The target is a ferroxidase from Ditrysia.

Target sequence: MLRNILRTSRWLARKQINILSPVLLRRYPCINSRTVHQHFSRQIATTPPTPEVSDVEPAVFEEICNETLESLCDYFEEIVDGAPNLKGADVTFSDGVLTVALGSTYGTYVINRQTPNKQIWLSSPVSGPKRYDLVLKDNGYWVYKHDGVTLHQLLQNEISKIVKNKVEFNKCSHSVV

Starting minibinder: MSKLFKIFKKLKKKLKKLSKKYKNNPKKQKLLKKFEQIYDHYYSKMSKSGKDEAEEYLEFFKDLFYKLVKVLKKDQ

All structures here, and all gains, losses and ties in binding, are computed rather than measured.

The first mutant puts Glu53Arg, Glu56Trp and Glu59Ala into helix 3 of the starting binder, which is the template until something beats it. Glu53 and Glu56 rest on the target's Pro129, while Glu59 lies against its Trp121 and forms a salt bridge with its Arg131. The predicted classification is strongly affinity-reducing. No reliable bound structure emerges. Removing three acids and adding a base near the target's Lys130 and Arg131 probably spoils the charge match, though the three effects can't be separated.

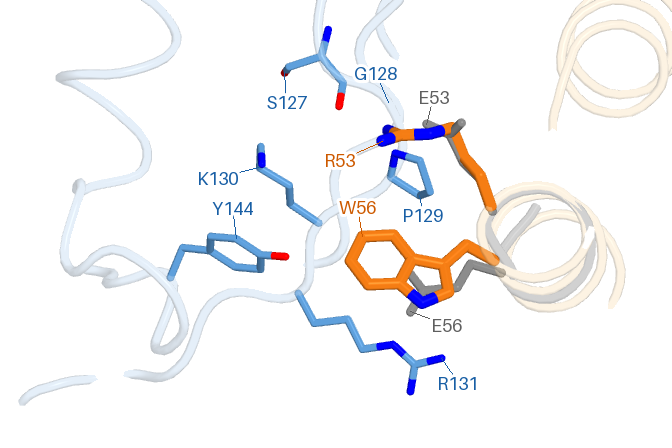
Glu56Trp and Glu53Arg overlaid on the template's pose near the target's Pro129, Lys130 and Arg131, with old side chains gray, new ones orange and target residues blue. The close-ups each come from a single predicted structure, whose polar contacts are dashed; only those that persist from model to model count as bonds in the text.

The second mutant combines Tyr42Trp, Glu53Pro and Phe60Leu. Tyr42, in helix 2, touches the target's Ser123, Glu53 touches its Pro129, and Phe60 sits among its Trp121, Leu122, Pro129 and Arg131. Scoring this set suggests much poorer binding. The model can't place it with confidence, and each replacement is a plausible cause: tryptophan needs extra room, proline can disturb a helix, and leucine covers less surface than a phenyl ring.

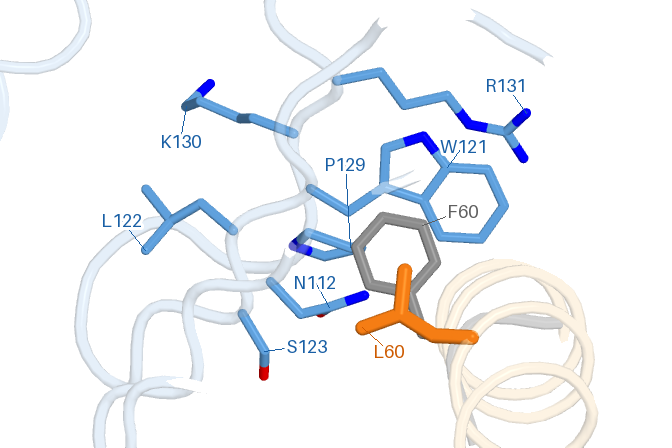
Phe60Leu overlaid on the template's pose, with the target's Trp121, Leu122, Pro129 and Arg131.

Next come Tyr57Trp and Leu64Val, both in helix 3. Tyr57 touches only the target's Pro129, and Leu64 contacts its Val97, Val110 and Asn112. This variant shows much better predicted binding and becomes the template. Trp57 spreads over the target's Ser123, Gly128 and Pro129, while Val64 keeps just Val110. The binder's Ile38, Phe60 and Leu68 also pick up the target's Thr99, Lys130 and Val97, respectively. The wider ring may cover the loop better, or the smaller valine may let the helix settle closer, so credit stays with the pair.

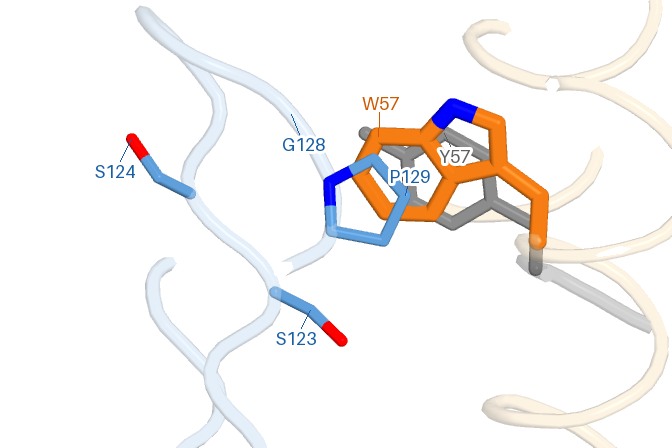
Tyr57Trp beside the target's Ser123, Gly128 and Pro129.

Lys67Gln changes a helix 3 residue that leans on the target's Val97 and hydrogen-bonds to the backbone of its Arg113. With this replacement, the binder is expected to fall far behind the template. Gln67 retains both interactions, so local contacts don't explain it. Over in helix 2, however, Ile38 loses the target's Thr99 and His41 loses its bond to the target's Thr108 backbone. Lysine's charge or reach may help set the angle of the whole binder.

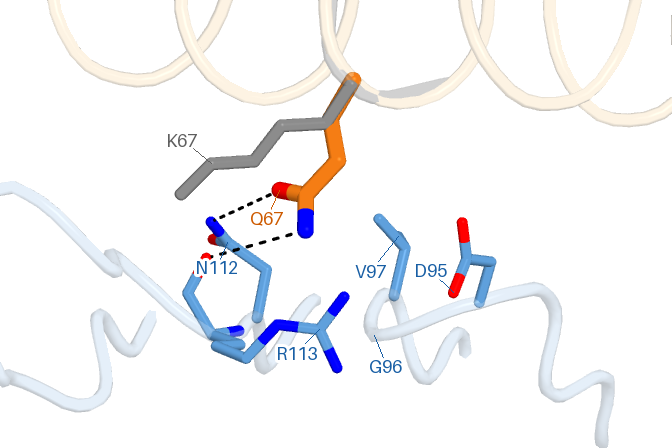
Lys67Gln near the target's Val97 and Arg113, with the template overlaid on the mutant's pose.

Glu56Arg reverses the charge of a residue that, in this template, touches the target's Pro129 and pairs with its Arg131. The computed result is a large drop in affinity, with no dependable docking. The likely reason is that a salt bridge has turned into repulsion between two arginines.

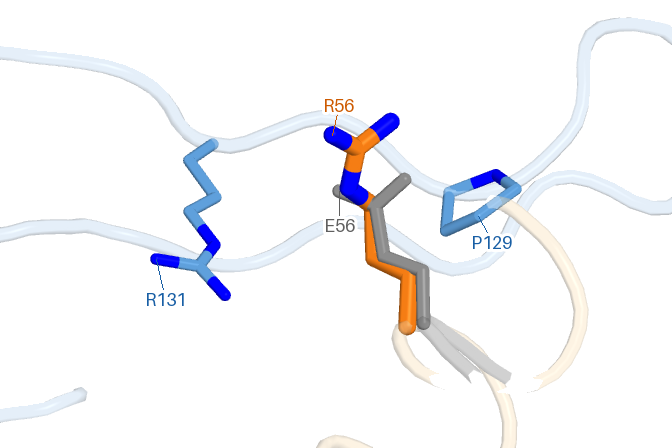
Glu56Arg with the target's Pro129 and Arg131.

Tyr42Glu replaces a ring that now lies against the target's Val110 and Ser123 and hydrogen-bonds to that serine. Modelling points to far weaker binding, and the binder's position becomes uncertain. Glutamate can accept hydrogen bonds, but it lacks the flat surface, and burying its charge beside a valine is probably costly.

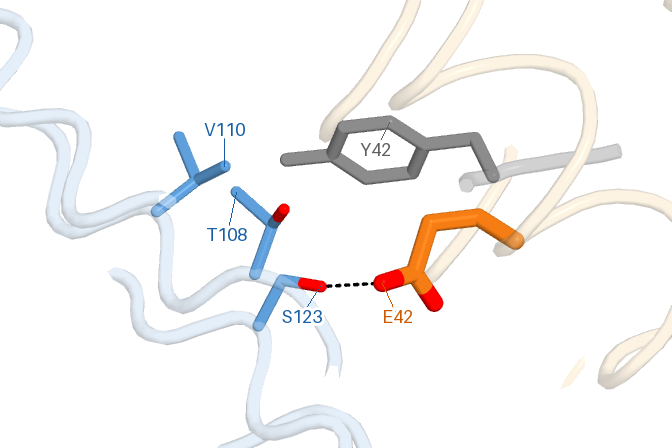
Tyr42Glu with the target's Thr108, Val110 and Ser123.

Glu56Asp shortens the acid facing the target's Pro129 and Arg131 by one methylene. The variant shows better predicted binding and is the new template. Asp56 keeps the proline contact and the salt bridge, and the binder's Val64 gains the target's Val97. With its own partners unchanged, the reason is unclear, although a shorter side chain may give up less freedom on forming the same ion pair.

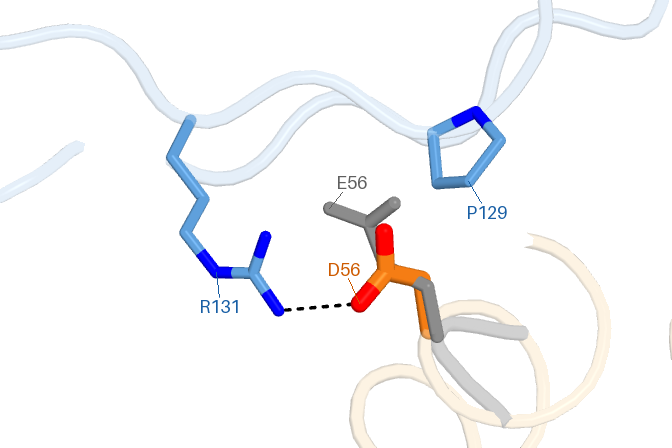
Glu56Asp with the target's Pro129 and Arg131.

The following mutant pairs Trp57Tyr with Asp63Ser. Trp57 covers the target's Ser123, Gly128 and Pro129, and Asp63, further along helix 3, hydrogen-bonds to its Asn112 and Gln114 and touches its Trp121. Carrying both, the binder is predicted to underperform the template badly. Tyr57 reaches only Pro129, whereas Ser63 keeps all of aspartate's partners. The binder's Lys67 gains a bond to the target's Asn112, but Val64, Leu68 and Val71 lose the target's Val110, Val97 and Ser94, respectively. That end of the helix seems to loosen, and either replacement could be responsible.

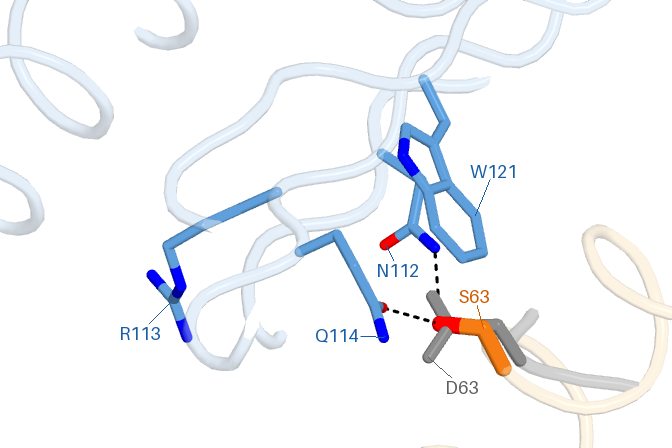
Asp63Ser among the target's Asn112, Gln114 and Trp121.

Glu59Asp shortens the acid that lies on the target's Trp121 and bridges to its Arg131. It is classed, by prediction, as strongly affinity-reducing. Asp59 still makes the salt bridge but no longer touches the tryptophan, and the binder's Val64 loses the target's Asn112. So the swap that helps at 56 hurts at 59, probably because glutamate's extra carbon is what packs against the indole here.

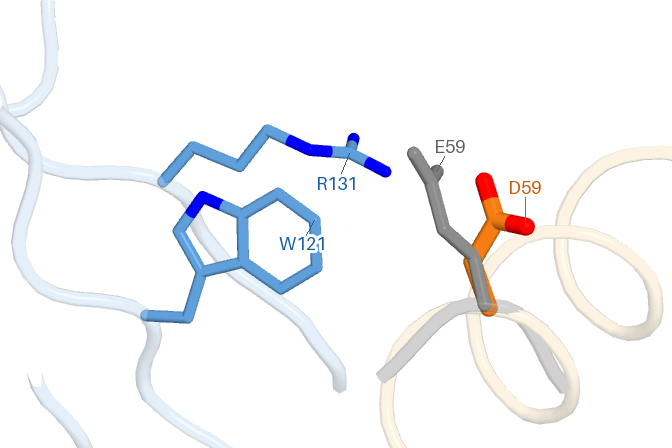
Glu59Asp with the target's Trp121 and Arg131.

Ile38Glu, Lys45Arg and Glu53Thr go in together. In helix 2, Ile38 touches the target's Thr99, and Lys45 rests on its Pro125 and bonds to that residue's backbone. Glu53 touches the target's Pro129. The calculation suggests much poorer binding and gives no trustworthy complex. An acid may be unwelcome at a packing position like 38, or arginine's broad tip may fit the loop badly, but none of the three is tested alone.

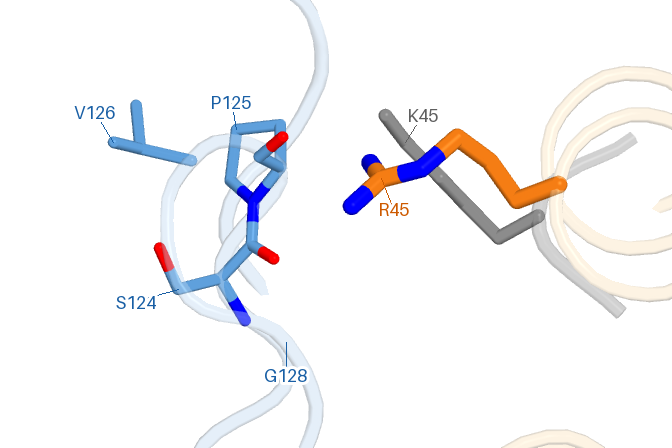
Lys45Arg overlaid on the template's pose near the target's Ser124, Pro125 and Val126.

Another mutant carries His41Glu, Glu53Thr and Lys74Arg. His41 touches the target's Thr108 and Pro125 and bonds to the Thr108 backbone. Glu53 sits on the target's Pro129, and Lys74, in the loop after helix 3, has no lasting partner. This variant shows improved binding in the model and takes over as template.

Glu41 bonds to both the backbone and the side chain of the target's Thr108 and touches its Gly107. Thr53 stays on Pro129, and Arg74 forms a salt bridge with the target's Asp95. The binder's Lys34 and Lys67 add bonds to the target's Thr92 and Asn112, respectively, while Ile38 loses the target's Thr99 and Val64 loses its Val97 and Val110. The new polar links plausibly outweigh the lost packing, though no one replacement can claim the gain. Thr53 is tolerated here, which shifts suspicion for the previous mutant toward Ile38Glu and Lys45Arg.

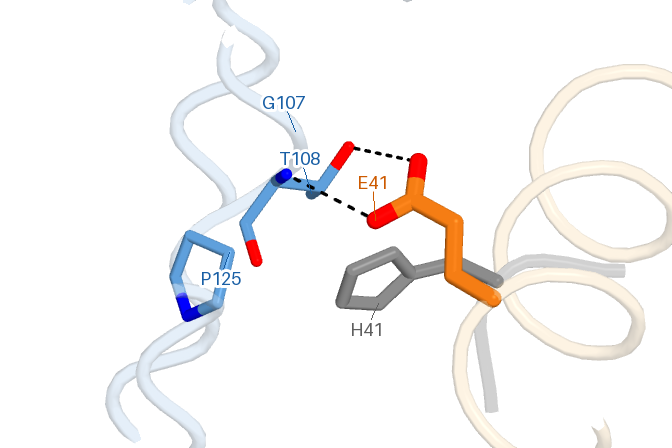
His41Glu with the target's Gly107, Thr108 and Pro125.

Ser2Ala alters a helix 1 residue that has no steady contact with the target. The binder is expected to track the template closely, and the replacement isn't kept. Ala2 has no steady contact either. The binder's distant Val64 regains the target's Val97, which suggests that this contact comes and goes with little consequence.

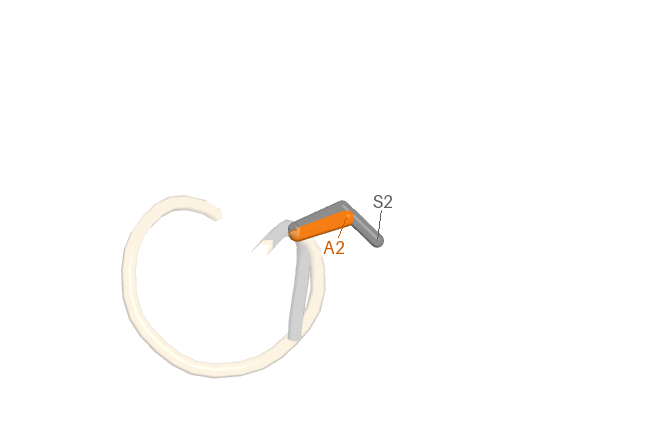
Ser2Ala, with the template overlaid on the mutant's pose and no target residue close enough to draw.

Lys45Ile and Val71Leu come as a pair. Lys45 holds the target's Pro125 through packing and a backbone hydrogen bond, while Val71, late in helix 3, only grazes its Ser94 and Asp95. The predicted effect is strongly affinity-reducing. Ile45 can't make the bond and hardly reaches the proline. Leu71 does pack against Asp95, but the binder's Asp63 and Lys67 lose their bonds to the target's Gln114 and Asn112, respectively. Losing the lysine anchor could explain this, as could leucine nudging helix 3 outward.

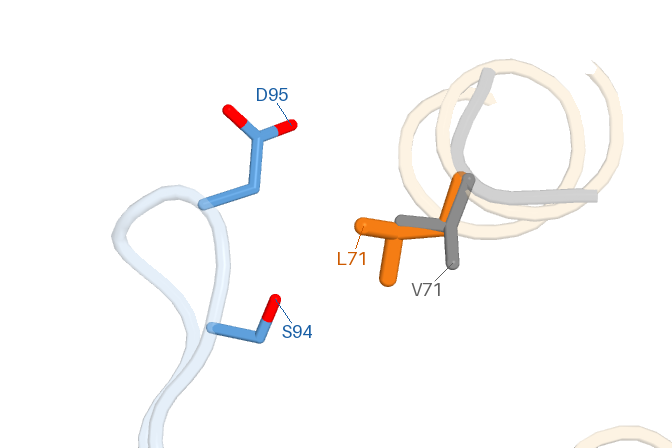
Val71Leu beside the target's Ser94 and Asp95.

Asp52Glu is combined with Trp57Tyr. Asp52, in helix 3, has no regular partner on the target, and Trp57 spans its Ser123, Gly128 and Pro129. Scoring suggests essentially unchanged binding, so the template stays. Glu52 remains free, and Tyr57 again touches only Pro129. The binder's Ile38 and Val64 gain the target's Val110 and Val97, while Tyr42 and Phe60 lose its Val110 and Lys130, respectively. Tryptophan thus looks dispensable in this background. That hints that Leu64Val contributed to the earlier gain and Asp63Ser to the earlier loss, though the templates differ.

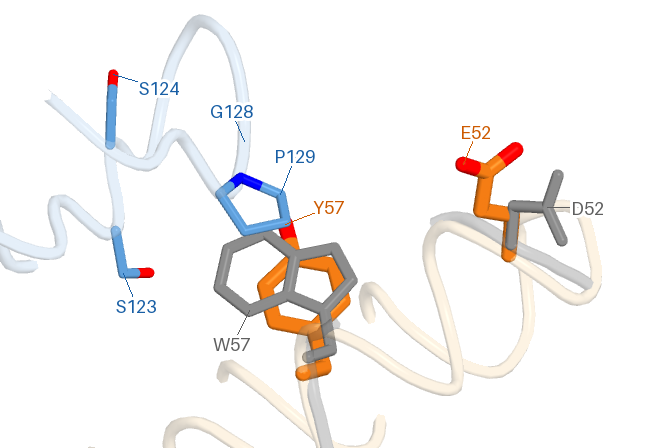
Trp57Tyr and Asp52Glu, with the target's Ser123, Gly128 and Pro129.

Phe60Trp enlarges the ring surrounded by the target's Trp121, Leu122, Pro129, Lys130 and Arg131. The variant shows far poorer predicted binding, and no convincing bound arrangement is found. The site probably fits phenylalanine too snugly to take an indole. The mutant containing the smaller Leu60 also fares badly, although it has two other replacements.

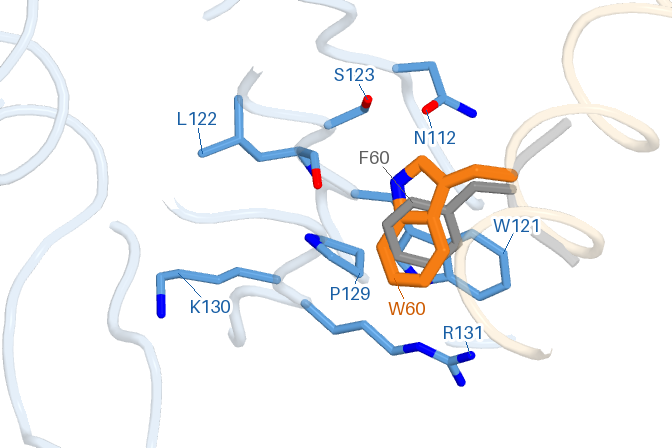
Phe60Trp among the target's Trp121, Leu122, Pro129, Lys130 and Arg131.

The best design overall is the template carrying His41Glu, Glu53Thr, Glu56Asp, Tyr57Trp, Leu64Val and Lys74Arg. It is predicted to bind much better than the starting binder, and its interface is modelled with confidence.

Final sequence: MSKLFKIFKKLKKKLKKLSKKYKNNPKKQKLLKKFEQIYDEYYSKMSKSGKDTAEDWLEFFKDVFYKLVKVLKRDQ

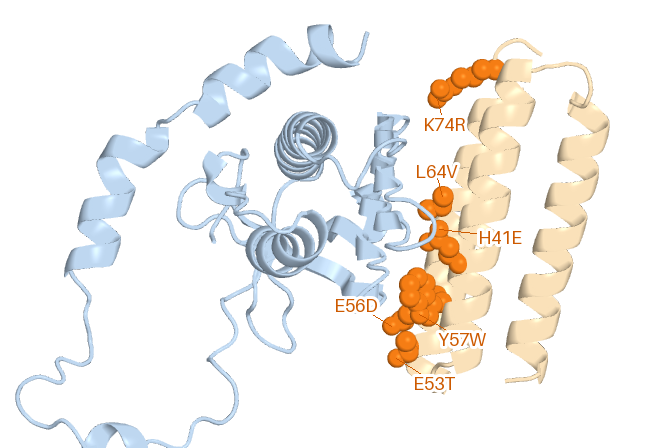
The final complex, with the target pale blue, the binder pale orange and side chains that differ from the start as orange spheres.

For this target, the predictions favor an aromatic center on the binder: phenylalanine at 60, between the target's Trp121 and Pro129, and tyrosine at 42, against its Val110 and Ser123. Position 57 takes tryptophan or, in the final background, apparently tyrosine. The target's Arg131 is best met by two acids of different lengths, a short aspartate at 56 and a glutamate at 59 that also reaches Trp121.

Around that center, the models favor polar anchors. Keep the binder's Lys67 for the target's Asn112 and Arg113 backbone and, on less direct evidence, Asp63 for its Asn112 and Gln114 and Lys45 for its Pro125. The binder's Lys34 pairs with the target's Asp90 and Thr92. Glu41 facing the target's Thr108, Arg74 facing its Asp95, and the small Thr53 and Val64 are supported only as parts of combinations.

The clearest things to avoid, by these predictions, are a positive charge at binder position 56, an acid at 42, a larger ring at 60, a shorter acid at 59 and glutamine in place of the lysine at 67.